Side-chain swaps in a nanobody against a Hymenobacter protein

The target is a core-binding (CB) domain-containing protein from Hymenobacter.

Target sequence: MLHTAAFTTWMLNQGYPPKTPRAYLRDIERAVARTGVALEPISVANTNQLLHRIDNESLARTRKQISNDKSAVNCYHEFRTGLALPGYKRRGAQLAAAV

Starting nanobody, numbered sequentially along the chain: QVQLVESGGGLVQAGDSLRLSCAASGRTSSINAMAWFRQAPGKEREFVAAINWYIDDTYYADSVRGRFTISKDNAKNTVNLRMNSLKSEDTAIYYCAAATRAITEERLGPGYFDYWGQGTQVTVSS

The predicted pose of the binder on its target:
């Protein structure tokens, strides 16, 4: 089960726009339901499996939809583990909390 | 910049309890985890206990599991360490540390913590 309230609070404290946490959670929940790949318990293996399944949806989904889902999943992984997976860069966040 | 100030250290007898507190100030919204480390004379600084800030996961060194309890008060930006059943081996300077990223059971080394307090002495006499 996703840590939805904690993820929301963390994202706001990281400088993400106010509506972004809800949009990311929606994207993650739909991706989990669509692929059948659980993101919790969190692990590099589970996250990479979900990301791989999302990448393989190119016949059914636009490149932008795939990119949005991957950004949401990677953001949640960073929230949970403190690590950005290789190749991930934050989108939409202004890191105002970082001095 | 985050500043950490420990309190609650002192001299106690073996078997006693003691409570350490750590107050964070400055850019505290950047804190994602807090921890206690300790360093005895002639030894390396070692992990004691940690807590993630948003999801309440806790981690303990094997040597303190069951005796020490880490807790937090997010509203006051504090972390506490309640130390029960103290032993002479617990004698050390205890340091509060804070991380700007979440921690996991594989990432509890001092290098994962960005801010450090000055330390508070705990001495347990037999």
């Amino acid at each position: 089960m996703l840590h939805t309230a904690a993820f929301t609070t963390w994202m706001l404290n990281q400088g993400y726009p106010p509506k972004t946490p809800r949009a990311y959670l929606r994207d993650i929940e739909r991706a989990v339901a669509r692929t059948g790949v659980a993101l919790e318990p969190i692990s590099v293996a589970n996250t990479n499996q979900l990301l791989h399944r999302i990448d393989n949806e190119s016949l059914a989904r636009t490149r932008k939809q795939i990119s949005n889902d991957k950004s949401a999943v990677n953001c949640y992984h960073e929230f949970r583990t403190g690590l950005a997976l290789p190749g991930y860069k934050r989108r939409g966040a202004q890191l105002a909390a970082a001095v | 910049q985050v500043q950490l100030v420990e309190s609650g250290g002192g001299l106690v007898q073996a078997g006693d309890s003691l409570r350490l507190s750590c107050a964070a100030s400055g850019r505290t919204s950047s804190i994602n985890a807090m921890a206690w480390f300790r360093q005895a004379p002639g030894k390396e600084r070692e992990f004691v206990a940690a807590i993630n800030w948003y999801i309440d996961d806790t981690y303990y060194a094997d040597s303190v599991r069951g005796r020490f309890t880490i807790s937090k008060d997010n509203a006051k930006n504090t972390v506490n360490l309640r130390m029960n059943s103290l032993k002479s081996e617990d004698t050390a300077i205890y340091y509060c540390a804070a991380a700007t990223r979440a921690i996991t059971e594989e990432r509890l080394g001092p290098g994962y913590f960005d801010y450090w307090g000055q330390g508070t002495q705990v001495t347990v006499s037999s």

Every structure and outcome here is a computed prediction, with no laboratory measurement behind it.

Mutant 1. Checked in silico, Arg107→Leu looks like a downgrade. In the starting design, our first reference, this CDR3 arginine rests against the target's Leu83. Two leucines might seem a natural match, but the mutant cannot be placed reliably on the target, so there are no new contacts to explain the loss. We keep arginine.

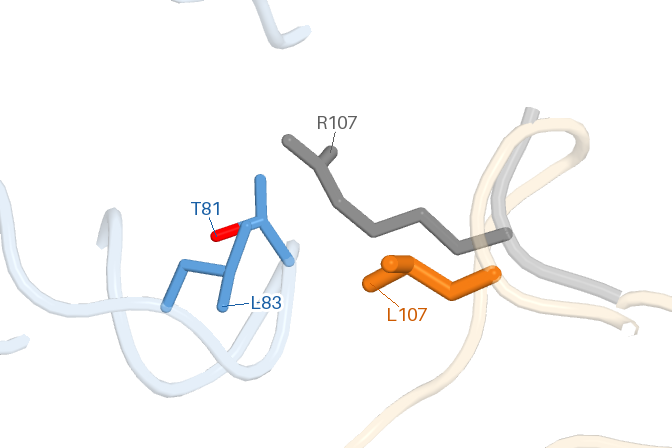
Arg107→Leu beside target Thr81 and Leu83, with the old side chain gray, the new one orange and target residues blue. These views use one predicted model apiece and draw its polar contacts as dashes; the text goes by what most predictions agree on, which may be fewer bonds.

Mutant 2. For the Asn32→Ser variant, binding is predicted to improve. Both side chains at this CDR1 position only graze the target's Trp10, but the binder's Ser29 gains a contact with target Asn13. A smaller residue at 32 may let the loop settle closer to the target helix. This mutant becomes the reference.

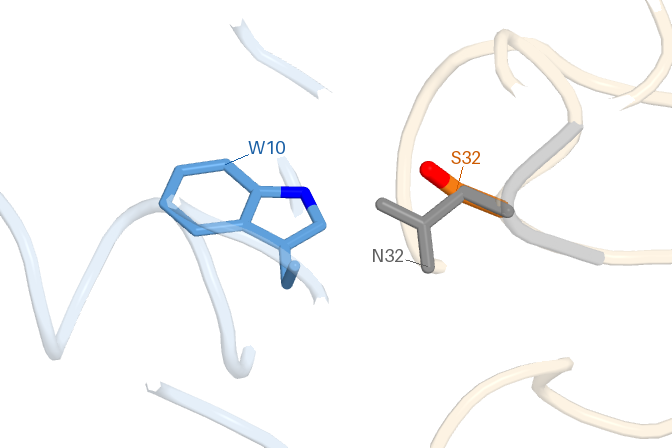
Asn32→Ser near target Trp10.

Mutant 3. If Arg101→Lys is built into the binder, the target is expected to find it much the same partner. Either residue in this CDR3 position lies against target Gly82. Both are long and positively charged, which seems enough to make them interchangeable here. The reference keeps Arg101.

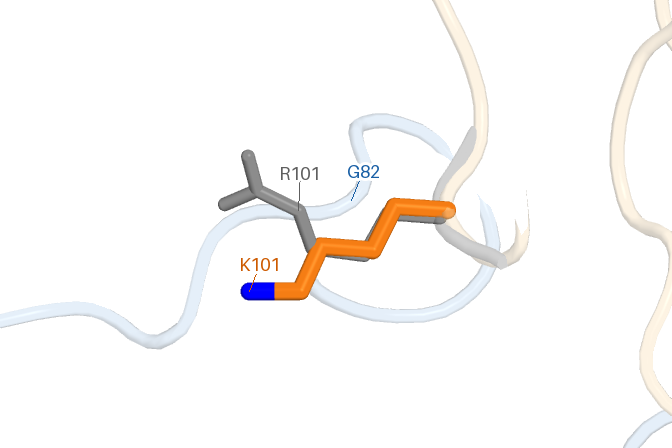
Arg101→Lys beside target Gly82.

Mutant 4. The predicted change in binding for Tyr54→Asn is a large decrease. In the reference, this CDR2 tyrosine lies against Thr9 and Trp10 of a target helix and hydrogen-bonds to its Asn13. With asparagine, no dependable binding arrangement emerges. Asparagine can also form hydrogen bonds, but it probably lacks the reach and broad ring surface needed here. Tyr54 stays.

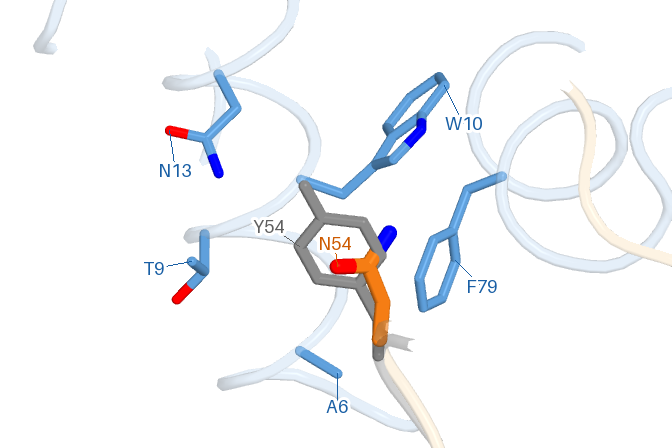
Tyr54→Asn, laid onto the earlier design's pose, with target Ala6, Thr9, Trp10, Asn13 and Phe79.

Mutant 5. Tested computationally, Arg107→Glu looks like a severe downgrade. In the current reference, Arg107 hydrogen-bonds to the backbone of target Thr81, while the mutant's placement is too uncertain to read. The swap reverses the charge near the end of a target helix, where exposed backbone oxygens could plausibly repel a carboxylate. It is discarded.

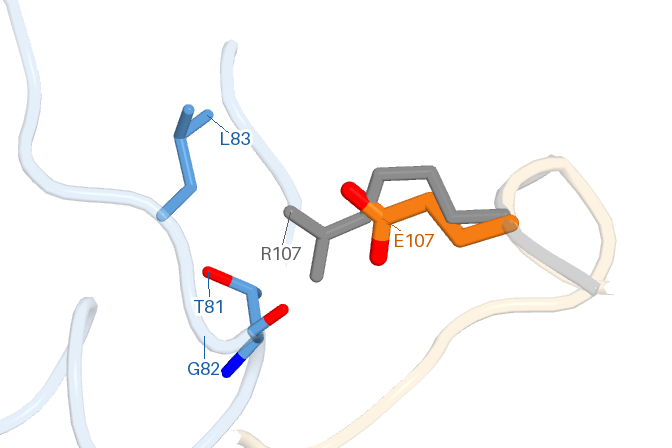
Arg107→Glu, laid onto the earlier design's pose, with target Thr81, Gly82 and Leu83.

Mutant 6. For the Arg107→Ile variant, modelled binding is weaker. Isoleucine touches target Leu83 but cannot make arginine's hydrogen bond to the Thr81 backbone. Over in CDR1, the binder's Ser29 also loses its contact with target Asn13. A branched, greasy side chain at 107 may shift how the whole nanobody sits, and the reference stands.

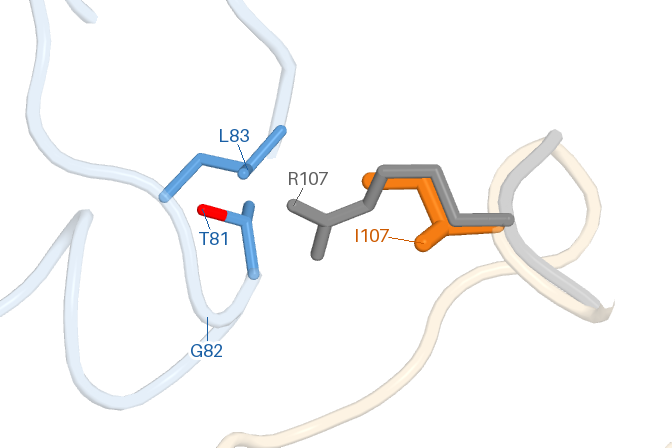
Arg107→Ile with target Thr81, Gly82 and Leu83.

Mutant 7. If Tyr54→Ala and Thr104→Ser are introduced together, the binder is predicted to be a far looser partner. The first swap removes the ring that meets target Thr9, Trp10 and Asn13, and the second trims a methyl group from a CDR3 residue resting on target Thr81. The mutant has no trustworthy position on the target. Mutant 4 makes the lost tyrosine the likelier cause, but this pair cannot separate the two effects. Neither swap is kept.

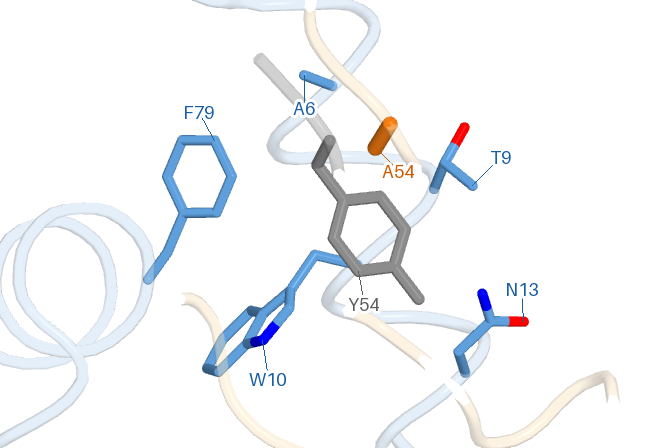
Tyr54→Ala with target Ala6, Thr9, Trp10, Asn13 and Phe79.

Mutant 8. The computed effect of Ser29→Ile on binding is an increase. This CDR1 position touches target Asn13 both before and after the swap. Isoleucine presumably covers that residue more fully, since even a polar side chain offers a surface to lean on. The reference now carries Ile29 and Ser32.

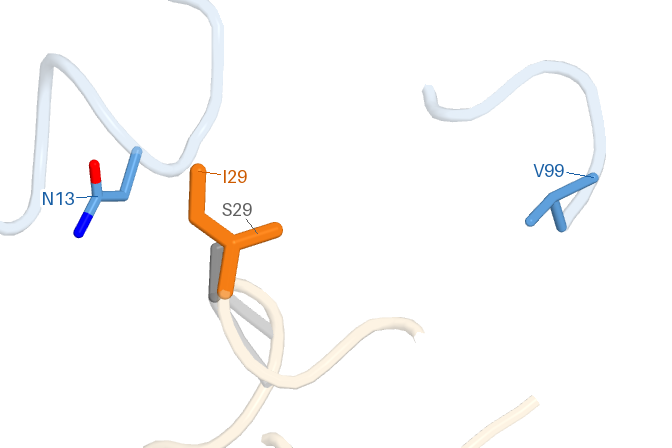
Ser29→Ile with target Asn13 and Val99.

Mutant 9. Checked in silico, Tyr54→Glu looks like a major step down. The tyrosine's contacts with target Thr9, Trp10 and Asn13 give way to a complex that cannot be modelled with confidence. Glutamate is flexible, costly to bury and has no aromatic face. Taken with the asparagine and alanine mutants, this suggests that the ring anchors the interface, and Tyr54 is retained.

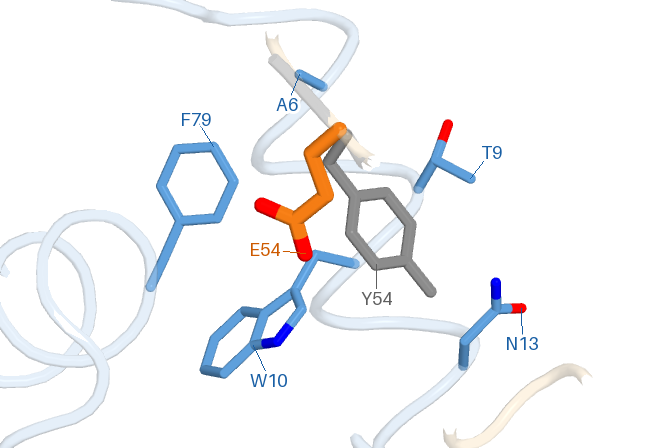
Tyr54→Glu, laid onto the earlier design's pose, with target Ala6, Thr9, Trp10, Asn13 and Phe79.

Mutant 10. For the Arg27→Lys variant, predicted binding is about the same. The CDR1 arginine only brushes Ala96, Ala98 and Val99 at the end of the target chain, whereas lysine hydrogen-bonds to the backbone of Ala98. Chain ends are often mobile and exposed to water, which may be why the new bond brings no clear gain. Arg27 remains.

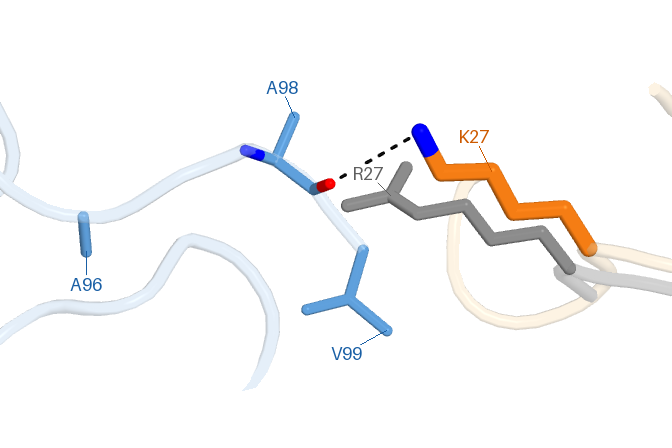
Arg27→Lys with target Ala96, Ala98 and Val99.

Mutant 11. If Ser32→Val is engineered into the reference, the target is expected to hold it more loosely. Valine, like serine, makes only glancing contact with target Trp10, so the contacts do not explain the drop. Because serine outperforms both asparagine and valine, we can infer that this spot in CDR1 prefers a very small side chain. Ser32 is kept.

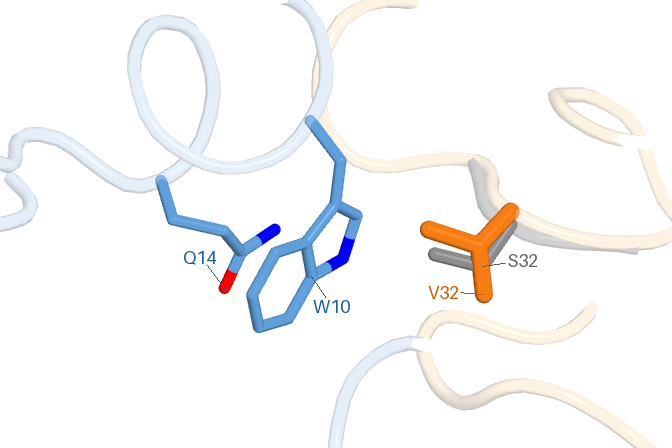
Ser32→Val with target Trp10 and Gln14.

Mutant 12. The predicted change in binding for Ile55→Tyr is a steep fall. In CDR2, isoleucine nestles against target His3, Phe79 and Arg80. Tyrosine keeps those neighbors and adds hydrogen bonds to both the backbone and the side chain of Arg80, so contacts alone would suggest a gain. Perhaps the ring is too bulky for the site and strains the fit nearby. The swap is dropped.

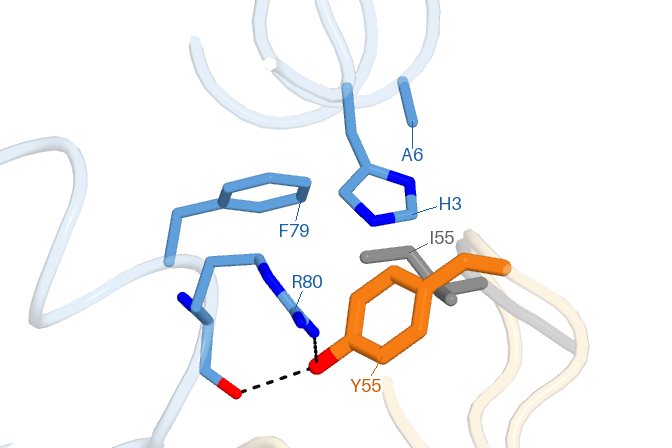
Ile55→Tyr with target His3, Ala6, Phe79 and Arg80.

Mutant 13. Checked in silico again, now with Ile29 present, Arg101→Lys looks like a wash. Lysine preserves the contact with target Gly82, although the binder's Arg107 loses its hydrogen bond to the backbone of target Thr81. That this passes without a clear penalty suggests the bond contributes little. The reference is unchanged.

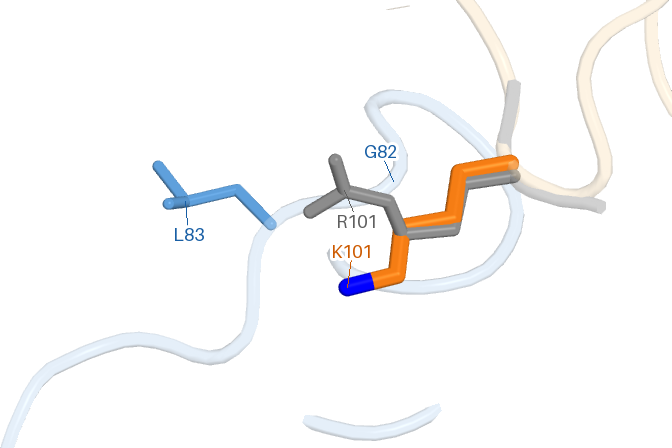
Arg101→Lys with target Gly82 and Leu83.

Mutant 14. For the Ile29→Phe variant, the interface is predicted to weaken. Isoleucine sits against target Asn13, but phenylalanine, despite its size, hardly meets it. Across serine, isoleucine and phenylalanine, the mid-sized aliphatic residue does best, so shape seems to matter more than sheer hydrophobic bulk. We stay with Ile29.

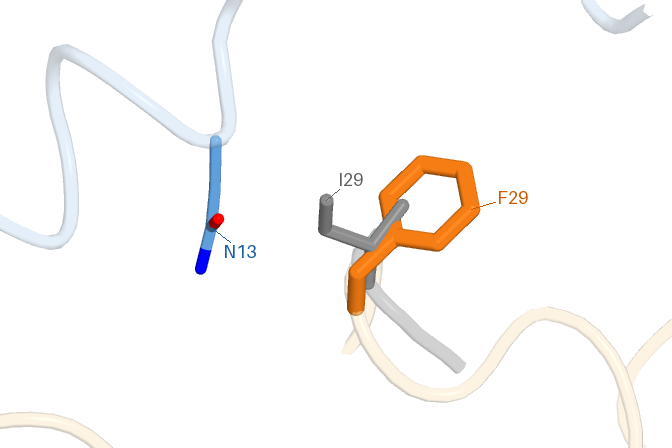
Ile29→Phe beside target Asn13.

Mutant 15. If Asp57→Asn and Arg107→Ile are combined, the target is expected to find the binder a much weaker partner. In CDR2, Asp57 forms a salt bridge with target Arg80, which the neutral asparagine only skims. At 107, isoleucine keeps the contact with target Leu83 but gives up the hydrogen bond to the Thr81 backbone. Arg107→Ile alone does less harm in mutant 6, so the lost salt bridge probably adds to the damage, though the references differ and Asp57→Asn is not isolated. Both swaps are set aside.

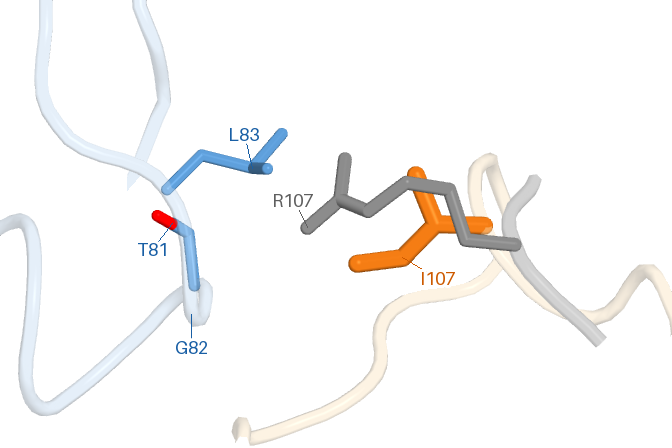
Arg107→Ile, one swap of the pair, with target Thr81, Gly82 and Leu83.

Mutant 16. The computed effect of Ser32→Phe with Arg101→Tyr is a large decrease in binding. In the reference, Ser32 lies at the edge of target Trp10 and Arg101 rests on target Gly82. The double mutant finds no convincing fit. A ring at 32 would run against that position's apparent preference for small residues, but the swap at 101 also changes shape and removes a charge, so either or both could be responsible. Neither is carried forward.

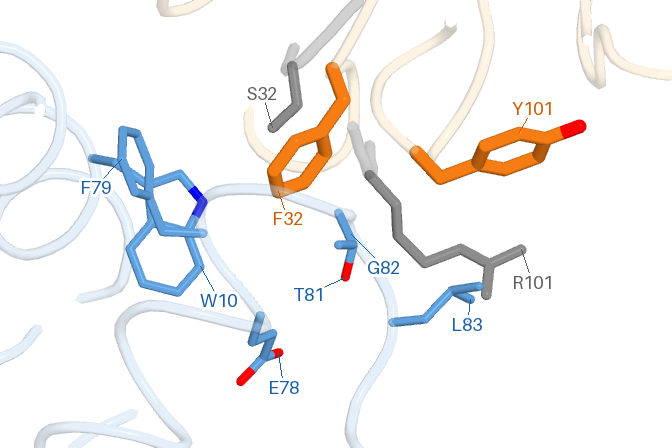
Ser32→Phe and Arg101→Tyr with target Trp10, Glu78, Phe79, Thr81, Gly82 and Leu83.

Mutant 17. Tested computationally, Ile55→Val with Asp56→Gly looks like an upgrade. Valine still meets target His3 and Phe79 but no longer leans on Arg80, and position 56 has no lasting contact with the target in either form. Meanwhile, the binder's Tyr54 gains a contact with target Phe79. A shorter side chain next to a flexible glycine may let CDR2 seat its tyrosine more deeply, although we cannot credit either swap alone. Both enter the reference.

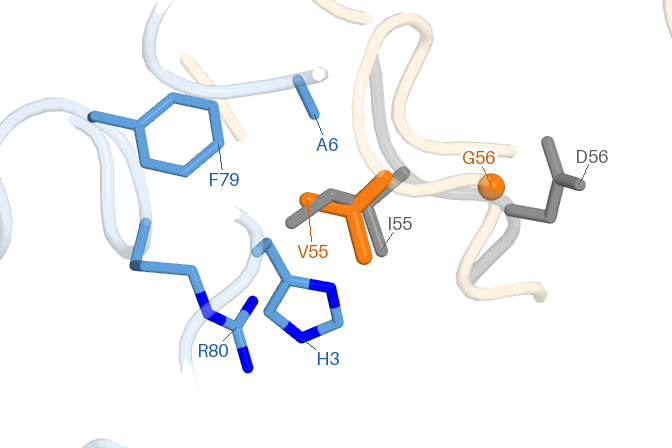
Ile55→Val and Asp56→Gly with target His3, Ala6, Phe79 and Arg80.

Mutant 18. For the Arg107→Ser variant, modelled binding is essentially unchanged. Arginine touches target Leu83 and hydrogen-bonds to the Thr81 backbone, while serine makes no consistent contact at all. Those interactions therefore appear dispensable, at least in this reference. The losses with leucine, isoleucine and glutamate may owe more to what those residues introduce than to the missing arginine. The reference keeps Arg107.

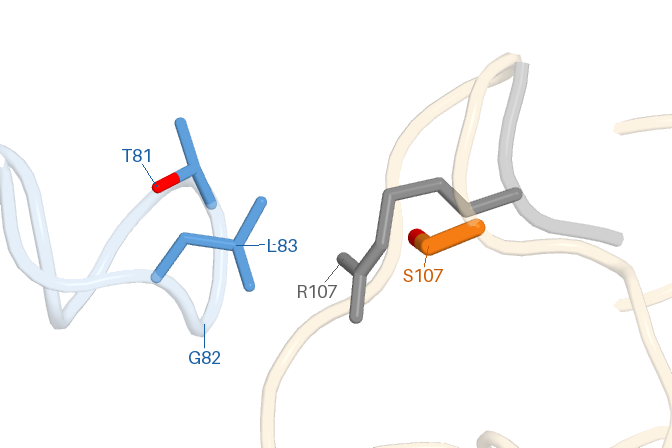
Arg107→Ser with target Thr81, Gly82 and Leu83.

The best design overall is mutant 17, which carries Ser29→Ile, Asn32→Ser, Ile55→Val and Asp56→Gly. It is predicted to bind far better than the starting nanobody, with moderate confidence in the modelled interface.

Final sequence: QVQLVESGGGLVQAGDSLRLSCAASGRTISISAMAWFRQAPGKEREFVAAINWYVGDTYYADSVRGRFTISKDNAKNTVNLRMNSLKSEDTAIYYCAAATRAITEERLGPGYFDYWGQGTQVTVSS

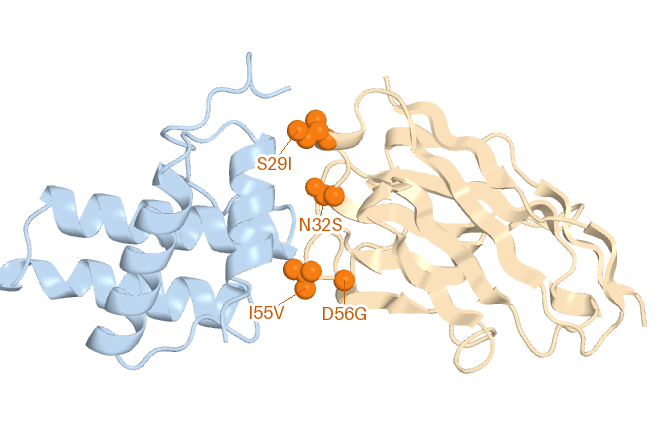
The whole final complex, with the target pale blue, the binder pale orange and the side chains that differ from the start shown as orange spheres.

What does this target want from a binder? The predictions favor an interface built around CDR2. Tyr54 lays its ring against target Thr9, Trp10 and Phe79 and hydrogen-bonds to Asn13, and every mutant lacking it fares far worse. Beside it, they favor a compact aliphatic residue at 55 facing target His3 and Phe79, best as valine paired with Gly56. An acidic residue at 57, opposite target Arg80, also appears worth keeping, although that evidence comes from a double swap.

In CDR1, the predictions favor a mid-sized aliphatic side chain at 29 against target Asn13 and a small serine at 32. CDR3 covers target Thr81 to Leu83 through Arg101, Ala102, Thr104 and Arg107, though the needs of 102 and 104 are not tested individually. Lysine serves about as well as arginine at 27 and 101, as does serine at 107.

The swaps to avoid, by these predictions, are those that remove the tyrosine at 54, put an aromatic ring at 29 or 55, enlarge residue 32, or place an acidic or branched hydrophobic side chain at 107. Added hydrogen bonds bring no predicted gain in themselves, and side chains sized to let the loops settle against the target appear to count for more.